Nanobody mutants against a bacterial core-binding domain protein

The target is a bacterial core-binding (CB) domain-containing protein.

Target sequence: MKRFESFLAPLMEEFLTYRESQGYVLKNYKAKLQRFDDYLVENGKDSGLLDSAFFLEMRTNLKMEPVSVNITLSAVRNFFQFLVRRGYYQSNPFEMFHQ

Starting nanobody, numbered sequentially along the chain: QVQLQESGGGLVQAGGSLRLSCAASGSVSNIVIMGWYRQAPGKLRELVAAISRLGFTVYADSVKGRFTISRDNAKNTVYLQMNSLKAEDTAVYYCNAKRSRDGEFDSYWGQGTQVTVSS

Predicted structure:
Amino acid sequence: MKRFESFLAPLMEEFLTYRESQGYVLKNYKAKLQRFDDYLVENGKDSGLLDSAFFLEMRTNLKMEPVSVNITLSAVRNFFQFLVRRGYYQSNPFEMFHQ
Amino acid sequence: QVQLQESGGGLVQAGGSLRLSCAASGSVSNIVIMGWYRQAPGKLRELVAAISRLGFTVYADSVKGRFTISRDNAKNTVYLQMNSLKAEDTAVYYCNAKRSRDGEFDSYWGQGTQVTVSS
């Protein structure tokens, strides 16, 4: 399994450790977050705004089937929800996403 | 708004050890990630190691098992213990901090500290 390499990598590791402690199976979730991590690296994103506009752009740029895109975005939404609850981020950029 | 001061670099023989320190000052609340990057002449800056506020770490493959990142939250300081140094570790090492505010991650960099590994 590839390792997370983006600037968010330590927080992604923290999130997956939390999910494992809650009894969740990690394999599919790690793979979905890996797609997000790869996207950040490929686009040179190492800081800055991660808002709803950024994620709308990511949705159009992911080269995969729509169901797979939605599943990936759902995993990323849960990751940012975790960041907000831990005080790492102020608001979930997916709050404005309806559906 | 965040100032980072590195220390601990220098000249060391291959196989030796160095310990880098980086102290953060200024608006240090909401620093969520601290880490070390390095840049050798003619190469791109690369991540060496990073650590979250709760101590979760990531390492570049090239340093895994030889380098250890740690932090002292009370002092807002991050450390890099570098063991079994190789000539290929020669670079300027930069401290980095990511601060979260207003829906974005702000990135702050230190001035850099030279590490030179002689054979």

All structures and binding effects described here come from computational prediction, not from measurement.

Once the binder is changed from F to L at position 56 and from F to D at position 105, its predicted interaction with the target is severely undermined. In the starting design, our initial template, F56 rests on target E14 and T17, and F105 sits among target F7, L8, L50 and Y89. The mutant has no reliable pose. A charge in that hydrophobic cluster is probably costly, but either mutation could contribute.

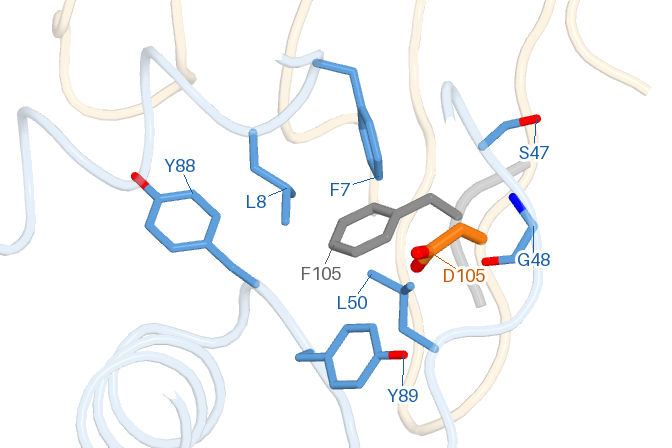
F to D at position 105, overlaid on the template pose near target F7, L8, L50 and Y89, with the old side chain gray, the new one orange and target residues blue. The close-ups each come from a single predicted structure, whose polar contacts are dashed; the text follows the consensus of the predictions, so the two can differ.

Introducing V to K at position 58 and S to Y at position 100 should make binding much weaker. V58 in CDR2 lies against target A9 and P10, while S100 in CDR3 hydrogen bonds to the backbone of target Y88. Both replacements are larger and may crowd their sites, though the mutant cannot be placed with confidence.

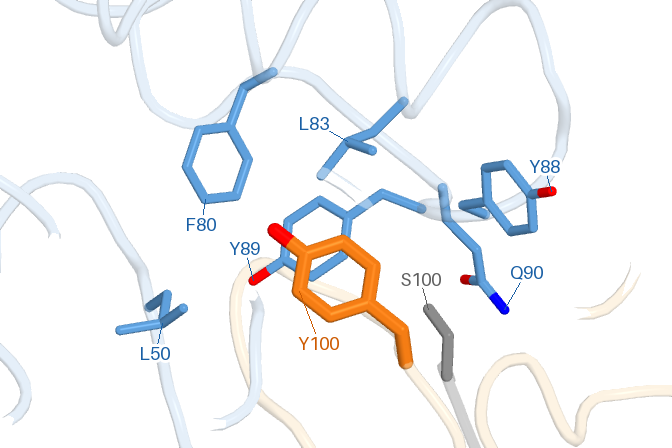
S to Y at position 100, overlaid on the template pose near target Y88, Y89 and Q90.

With S to N at position 100 alone, the predicted grip on the target is looser than before. Asparagine can also hydrogen bond, but may be too long to reproduce serine's bond to the target Y88 backbone. The mutant's pose is too uncertain to confirm this.

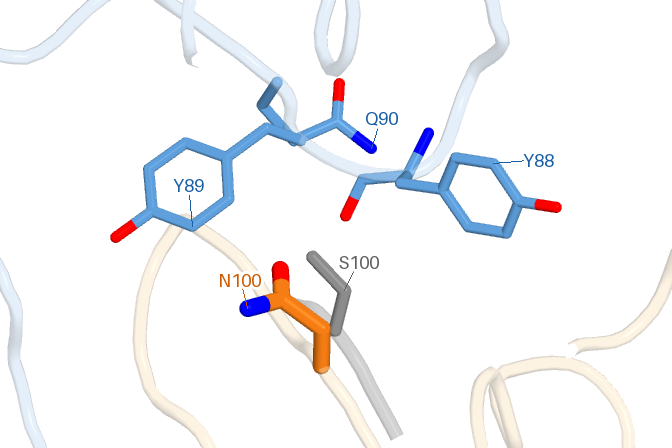
S to N at position 100, beside target Y88, Y89 and Q90.

With I to T at position 33 and F to H at position 105, the binder is expected to bind far less tightly. I33 in CDR1 touches target L11, and F105 occupies the hydrophobic cluster. No dependable pose emerges. Both mutations put polar groups against nonpolar surface, a plausible cost that cannot be divided between them.

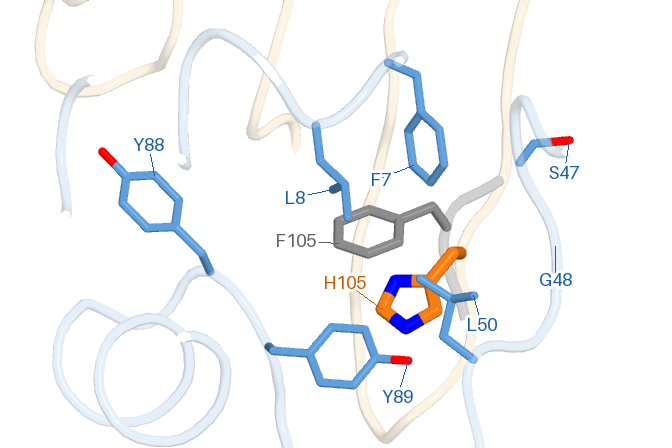
F to H at position 105, overlaid on the template pose near target F7, L8, L50 and Y89.

Once V is changed to T at position 58, the modelled interaction is about the same as in the template. Threonine, similar in shape to valine, keeps the packing against target A9 and P10 and adds a hydrogen bond to the target F4 backbone. Binder D61 loses its salt bridge to target R3, perhaps offsetting that gain. The starting design remains the template.

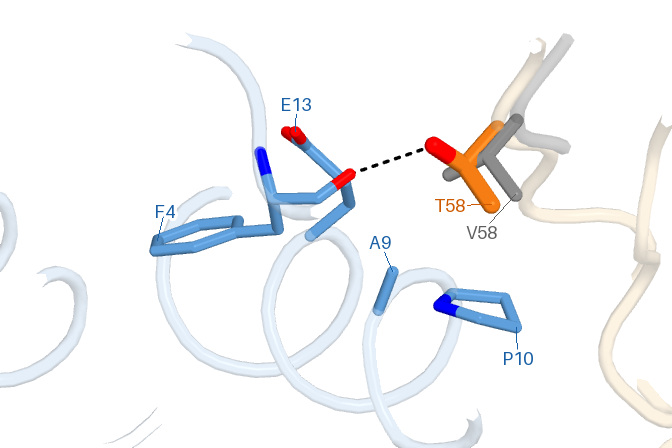
V to T at position 58, beside target F4, A9 and P10.

Introducing L to N at position 54 should make binding tighter. Leucine at this CDR2 position only leans on target E14. Asparagine keeps that contact and hydrogen bonds to target E14 and Y88, so its amide seems a better partner for these polar side chains. N54 joins the template.

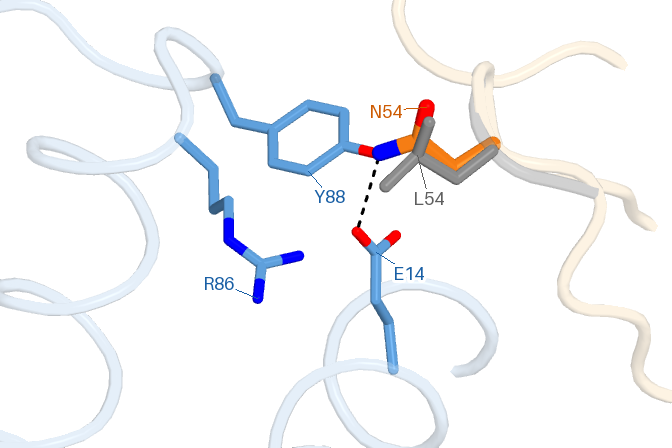
L to N at position 54, beside target E14, R86 and Y88.

The mutant with E to V at position 104 has a much looser predicted grip than the new template. E104 in CDR3 lies along target G48 and L49, whereas valine reaches only G48. A short, branched side chain appears poorly suited to covering this loop.

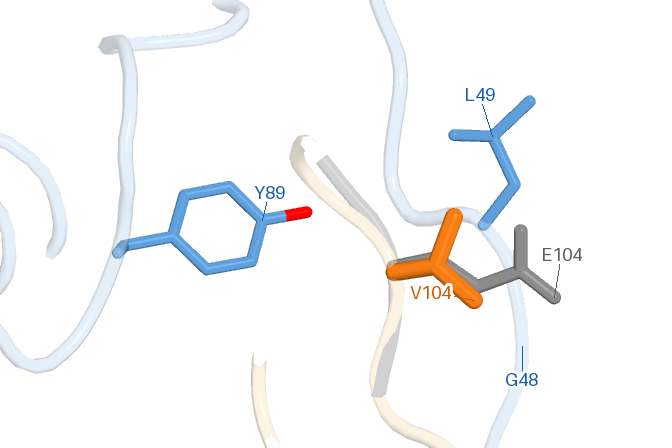
E to V at position 104, beside target G48, L49 and Y89.

With E to M at position 104, the binder is expected to bind less tightly. Methionine touches both target G48 and L49, as glutamate does, so the contacts do not explain the loss. Taken with valine, it suggests that both length and polarity matter here.

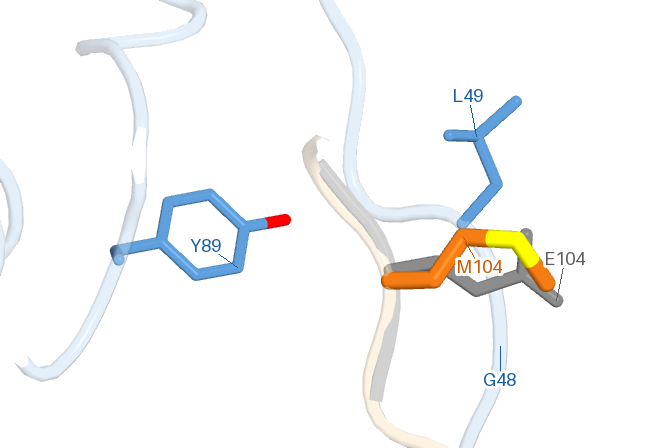
E to M at position 104, beside target G48, L49 and Y89.

Once S is changed to R at position 52, the computed interaction is greatly weakened. In the template, this CDR2 serine sits against target P10 and hydrogen bonds to target E14. Arginine might seem a natural partner for glutamate, but the mutant has no trustworthy pose, and the site probably lacks room for it.

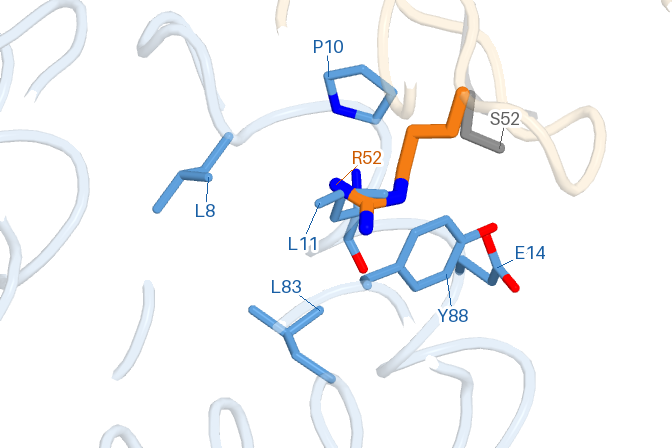
S to R at position 52, overlaid on the template pose near target P10, L11, E14 and Y88.

Introducing G to N at position 103 should tighten binding. Glycine in CDR3 offers only backbone hydrogen bonds, here to target Y89 and Q90. N103 bonds through its backbone to target L50 and Y89, while its side chain rests on Y89 and hydrogen bonds to both the backbone and side chain of target S91. Binder R53 also gains a bond to the target G87 backbone. This wider polar network likely explains the gain, and N103 is carried forward.

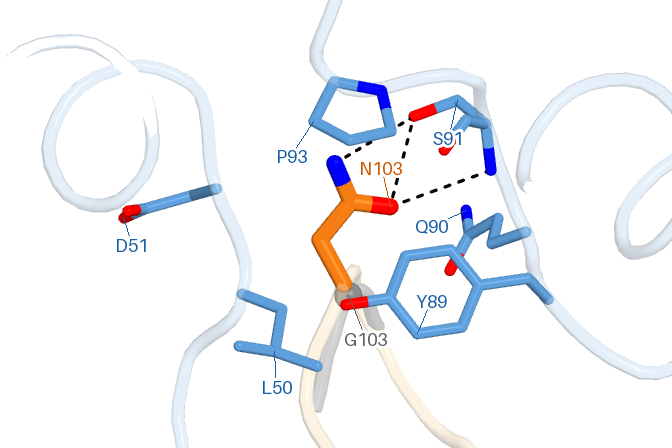
G to N at position 103, beside target L50, Y89, Q90 and S91.

After D to Q at position 102, the modelled grip is hardly tighter or looser than before. D102 in CDR3 only grazes target L49 and Q90. Q102 hydrogen bonds to Q90, but through its own backbone, so the side chain seems to matter little. The template keeps D102.

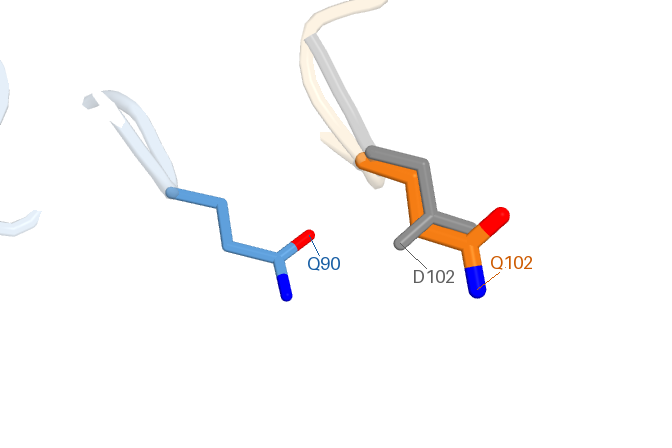
D to Q at position 102, beside target Q90.

With V to L at position 58, the binder is expected to bind much less tightly. Valine fits against target A9 and P10, whereas the leucine mutant cannot be positioned reliably. Since threonine is tolerated, size and shape probably count for more than hydrophobicity against this helix.

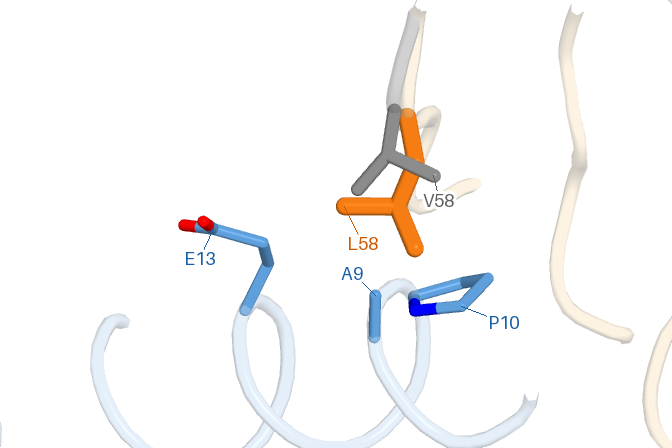
V to L at position 58, overlaid on the template pose near target A9, P10 and E13.

Once F is changed to M at position 56, the predicted interaction is badly undermined. Methionine retains the CDR2 ring's contacts with target E14 and T17 and also reaches P10 and E13. However, binder S52 loses contact with target P10, and binder N54 loses its packing and hydrogen bond with target E14. The rigid ring may help hold its neighbors in place.

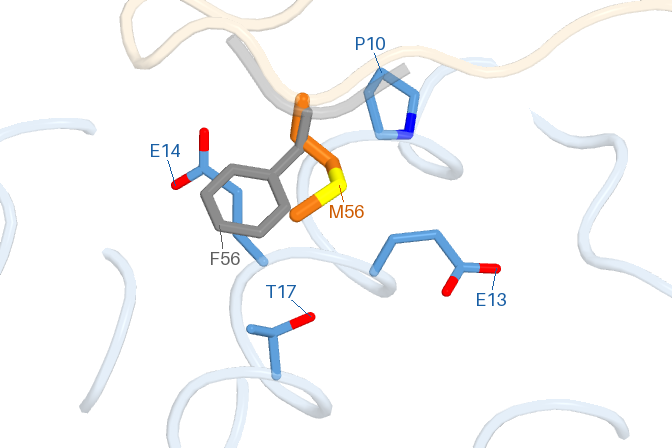
F to M at position 56, beside target P10, E13, E14 and T17.

Introducing Y to F at position 59 should make little difference to binding. This CDR2 tyrosine scarcely reaches target R3, and phenylalanine hydrogen bonds to R3 through its backbone. The hydroxyl appears dispensable, but the template retains Y59.

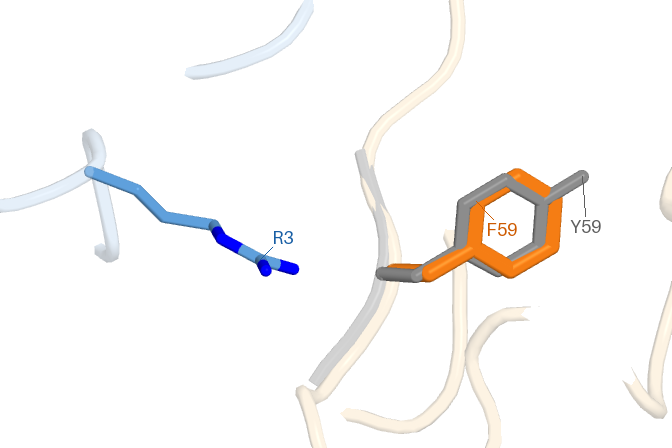
Y to F at position 59, beside target R3.

The mutant combining S to L at position 52 with F to Y at position 56 has a far looser computed grip. L52 touches target P10, L11, E14 and Y88 but gives up serine's hydrogen bond to E14. Y56 adds bonds to target T17 and the E13 backbone, and CDR3 gains contacts too. Meanwhile, binder R53 loses its hold on target R86 and Y88, and binder N54 stops packing against E14. Added bulk may displace CDR2, though neither mutation is tested alone.

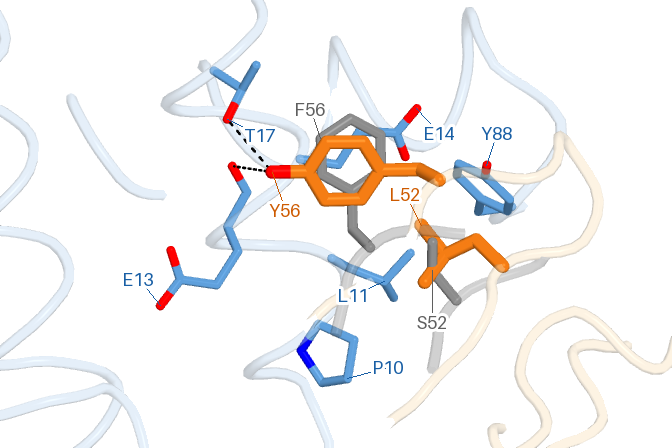
S to L at position 52 and F to Y at position 56, beside target P10, E13, E14, T17 and Y88.

With V to P at position 32, the binder is expected to bind far less tightly. V32 rests against target Y88, and the mutant's placement is uncertain. Proline restricts the backbone and removes its amide hydrogen, which could distort CDR1.

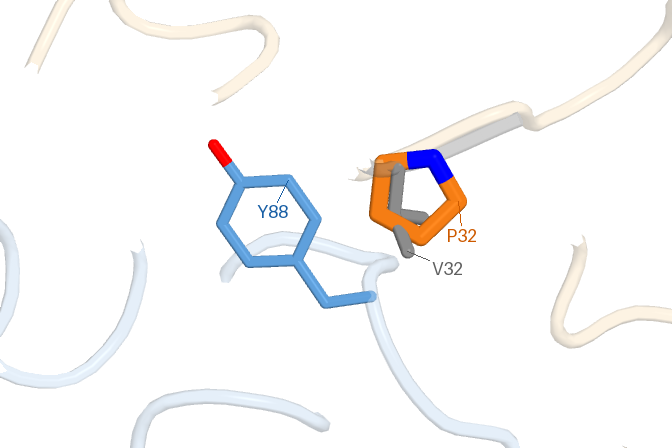
V to P at position 32, overlaid on the template pose near target Y88.

Once I is changed to R at position 33, the modelled interaction is sharply weakened. Isoleucine makes a nonpolar contact with target L11. The mutant yields no convincing pose, but a long, charged side chain is presumably hard to accommodate there.

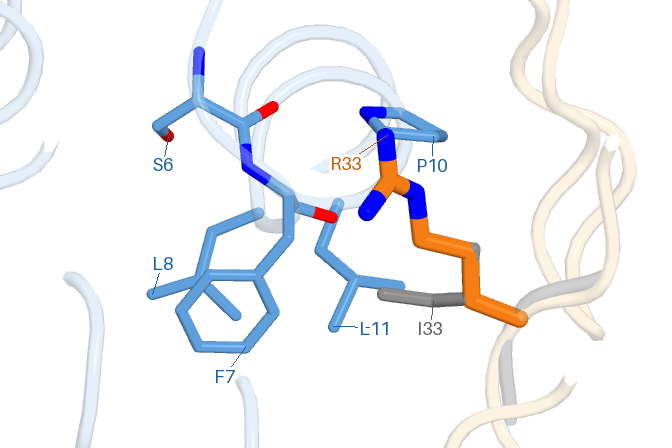
I to R at position 33, overlaid on the template pose near target F7, P10 and L11.

Introducing N to I at position 103 should make binding weaker. Isoleucine preserves the backbone bonds to target L50 and Y89 and touches target L49, D51, Y89 and S91, but cannot make asparagine's side-chain bonds to S91. The extra packing apparently fails to compensate, even with new bonds from binder D102 to target Q90 and S91.

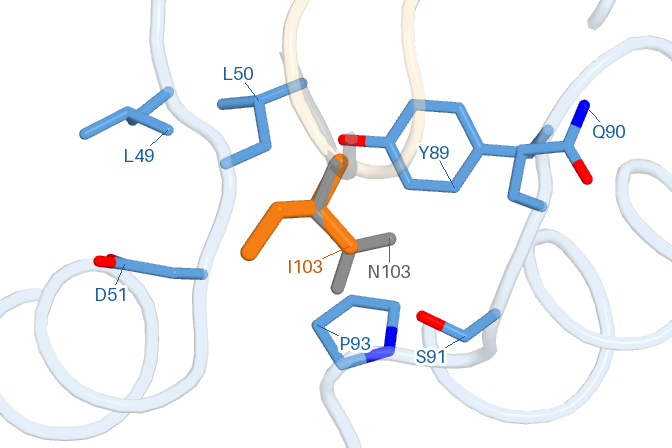
N to I at position 103, beside target L49, D51, Y89 and S91.

The mutant with V to S at position 58 and E to Q at position 104 has a tighter predicted grip than the template. S58 still lies against target A9 and P10, and Q104 against target G48 and L49. Elsewhere, binder I33 gains contact with target F7, and the binder's framework residue Y37 touches and hydrogen bonds to target D46, while binder S52 loses contact with target P10. A smaller side chain and the removal of a negative charge may let the binder settle differently, but neither mutation can be credited alone. Both are kept.

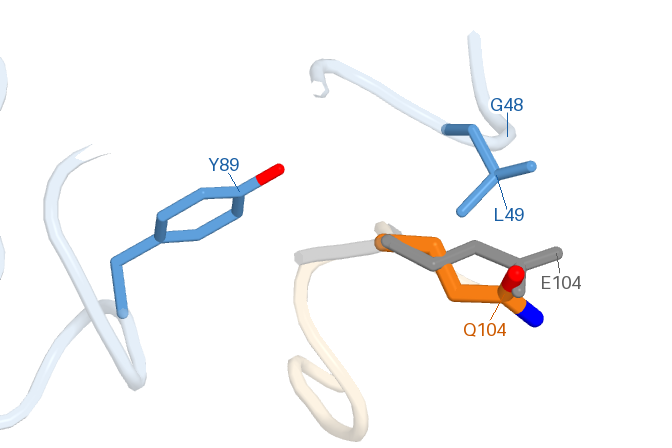
E to Q at position 104, beside target G48, L49 and Y89.

The best design overall carries N54, S58, N103 and Q104. Its interface is modelled with confidence, and it is predicted to bind much more tightly than the starting nanobody.

Final sequence: QVQLQESGGGLVQAGGSLRLSCAASGSVSNIVIMGWYRQAPGKLRELVAAISRNGFTSYADSVKGRFTISRDNAKNTVYLQMNSLKAEDTAVYYCNAKRSRDNQFDSYWGQGTQVTVSS

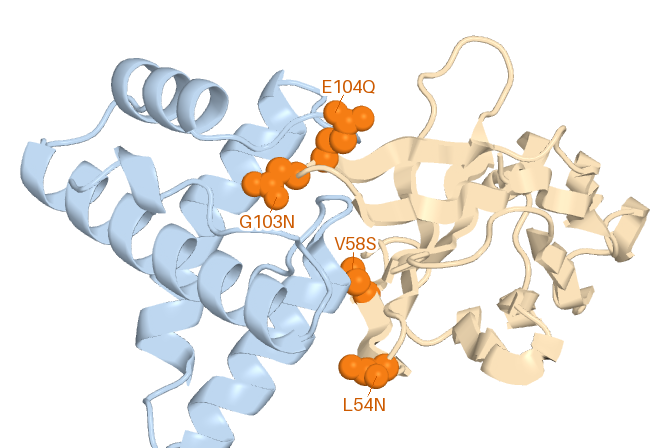
The final complex, with the target pale blue, the binder pale orange and side chains that differ from the start shown as orange spheres.

Against this target, the predictions favor hydrophobic anchors surrounded by well-fitted polar groups. Binder F105 fills the cluster of target F7, L8, L50 and Y89, while binder V32 and I33 cover target Y88, F7 and L11. Along the target helix from A9 to T17, the favored CDR2 has a small hydrogen-bonding serine at 52, an amide at 54, a phenyl ring at 56 and a compact residue at 58. Against the target loops around G48 and Q90, the favored CDR3 has serine at 100, asparagine at 103 to reach target S91, and a long polar side chain at 104. Binder positions 59 and 102 tolerate the substitutions tried.

The predictions disfavor extra bulk at binder positions 52, 58 and 100, proline at 32, arginine at 33, methionine at 56, and hydrophobic side chains in place of the polar ones at 54, 103 and 104. Polar replacements at 105 also look unfavorable, though they appear only in double mutants. Touching more of the target brings no predicted benefit in the mutants where it costs the side-chain hydrogen bonds to target E14 or S91.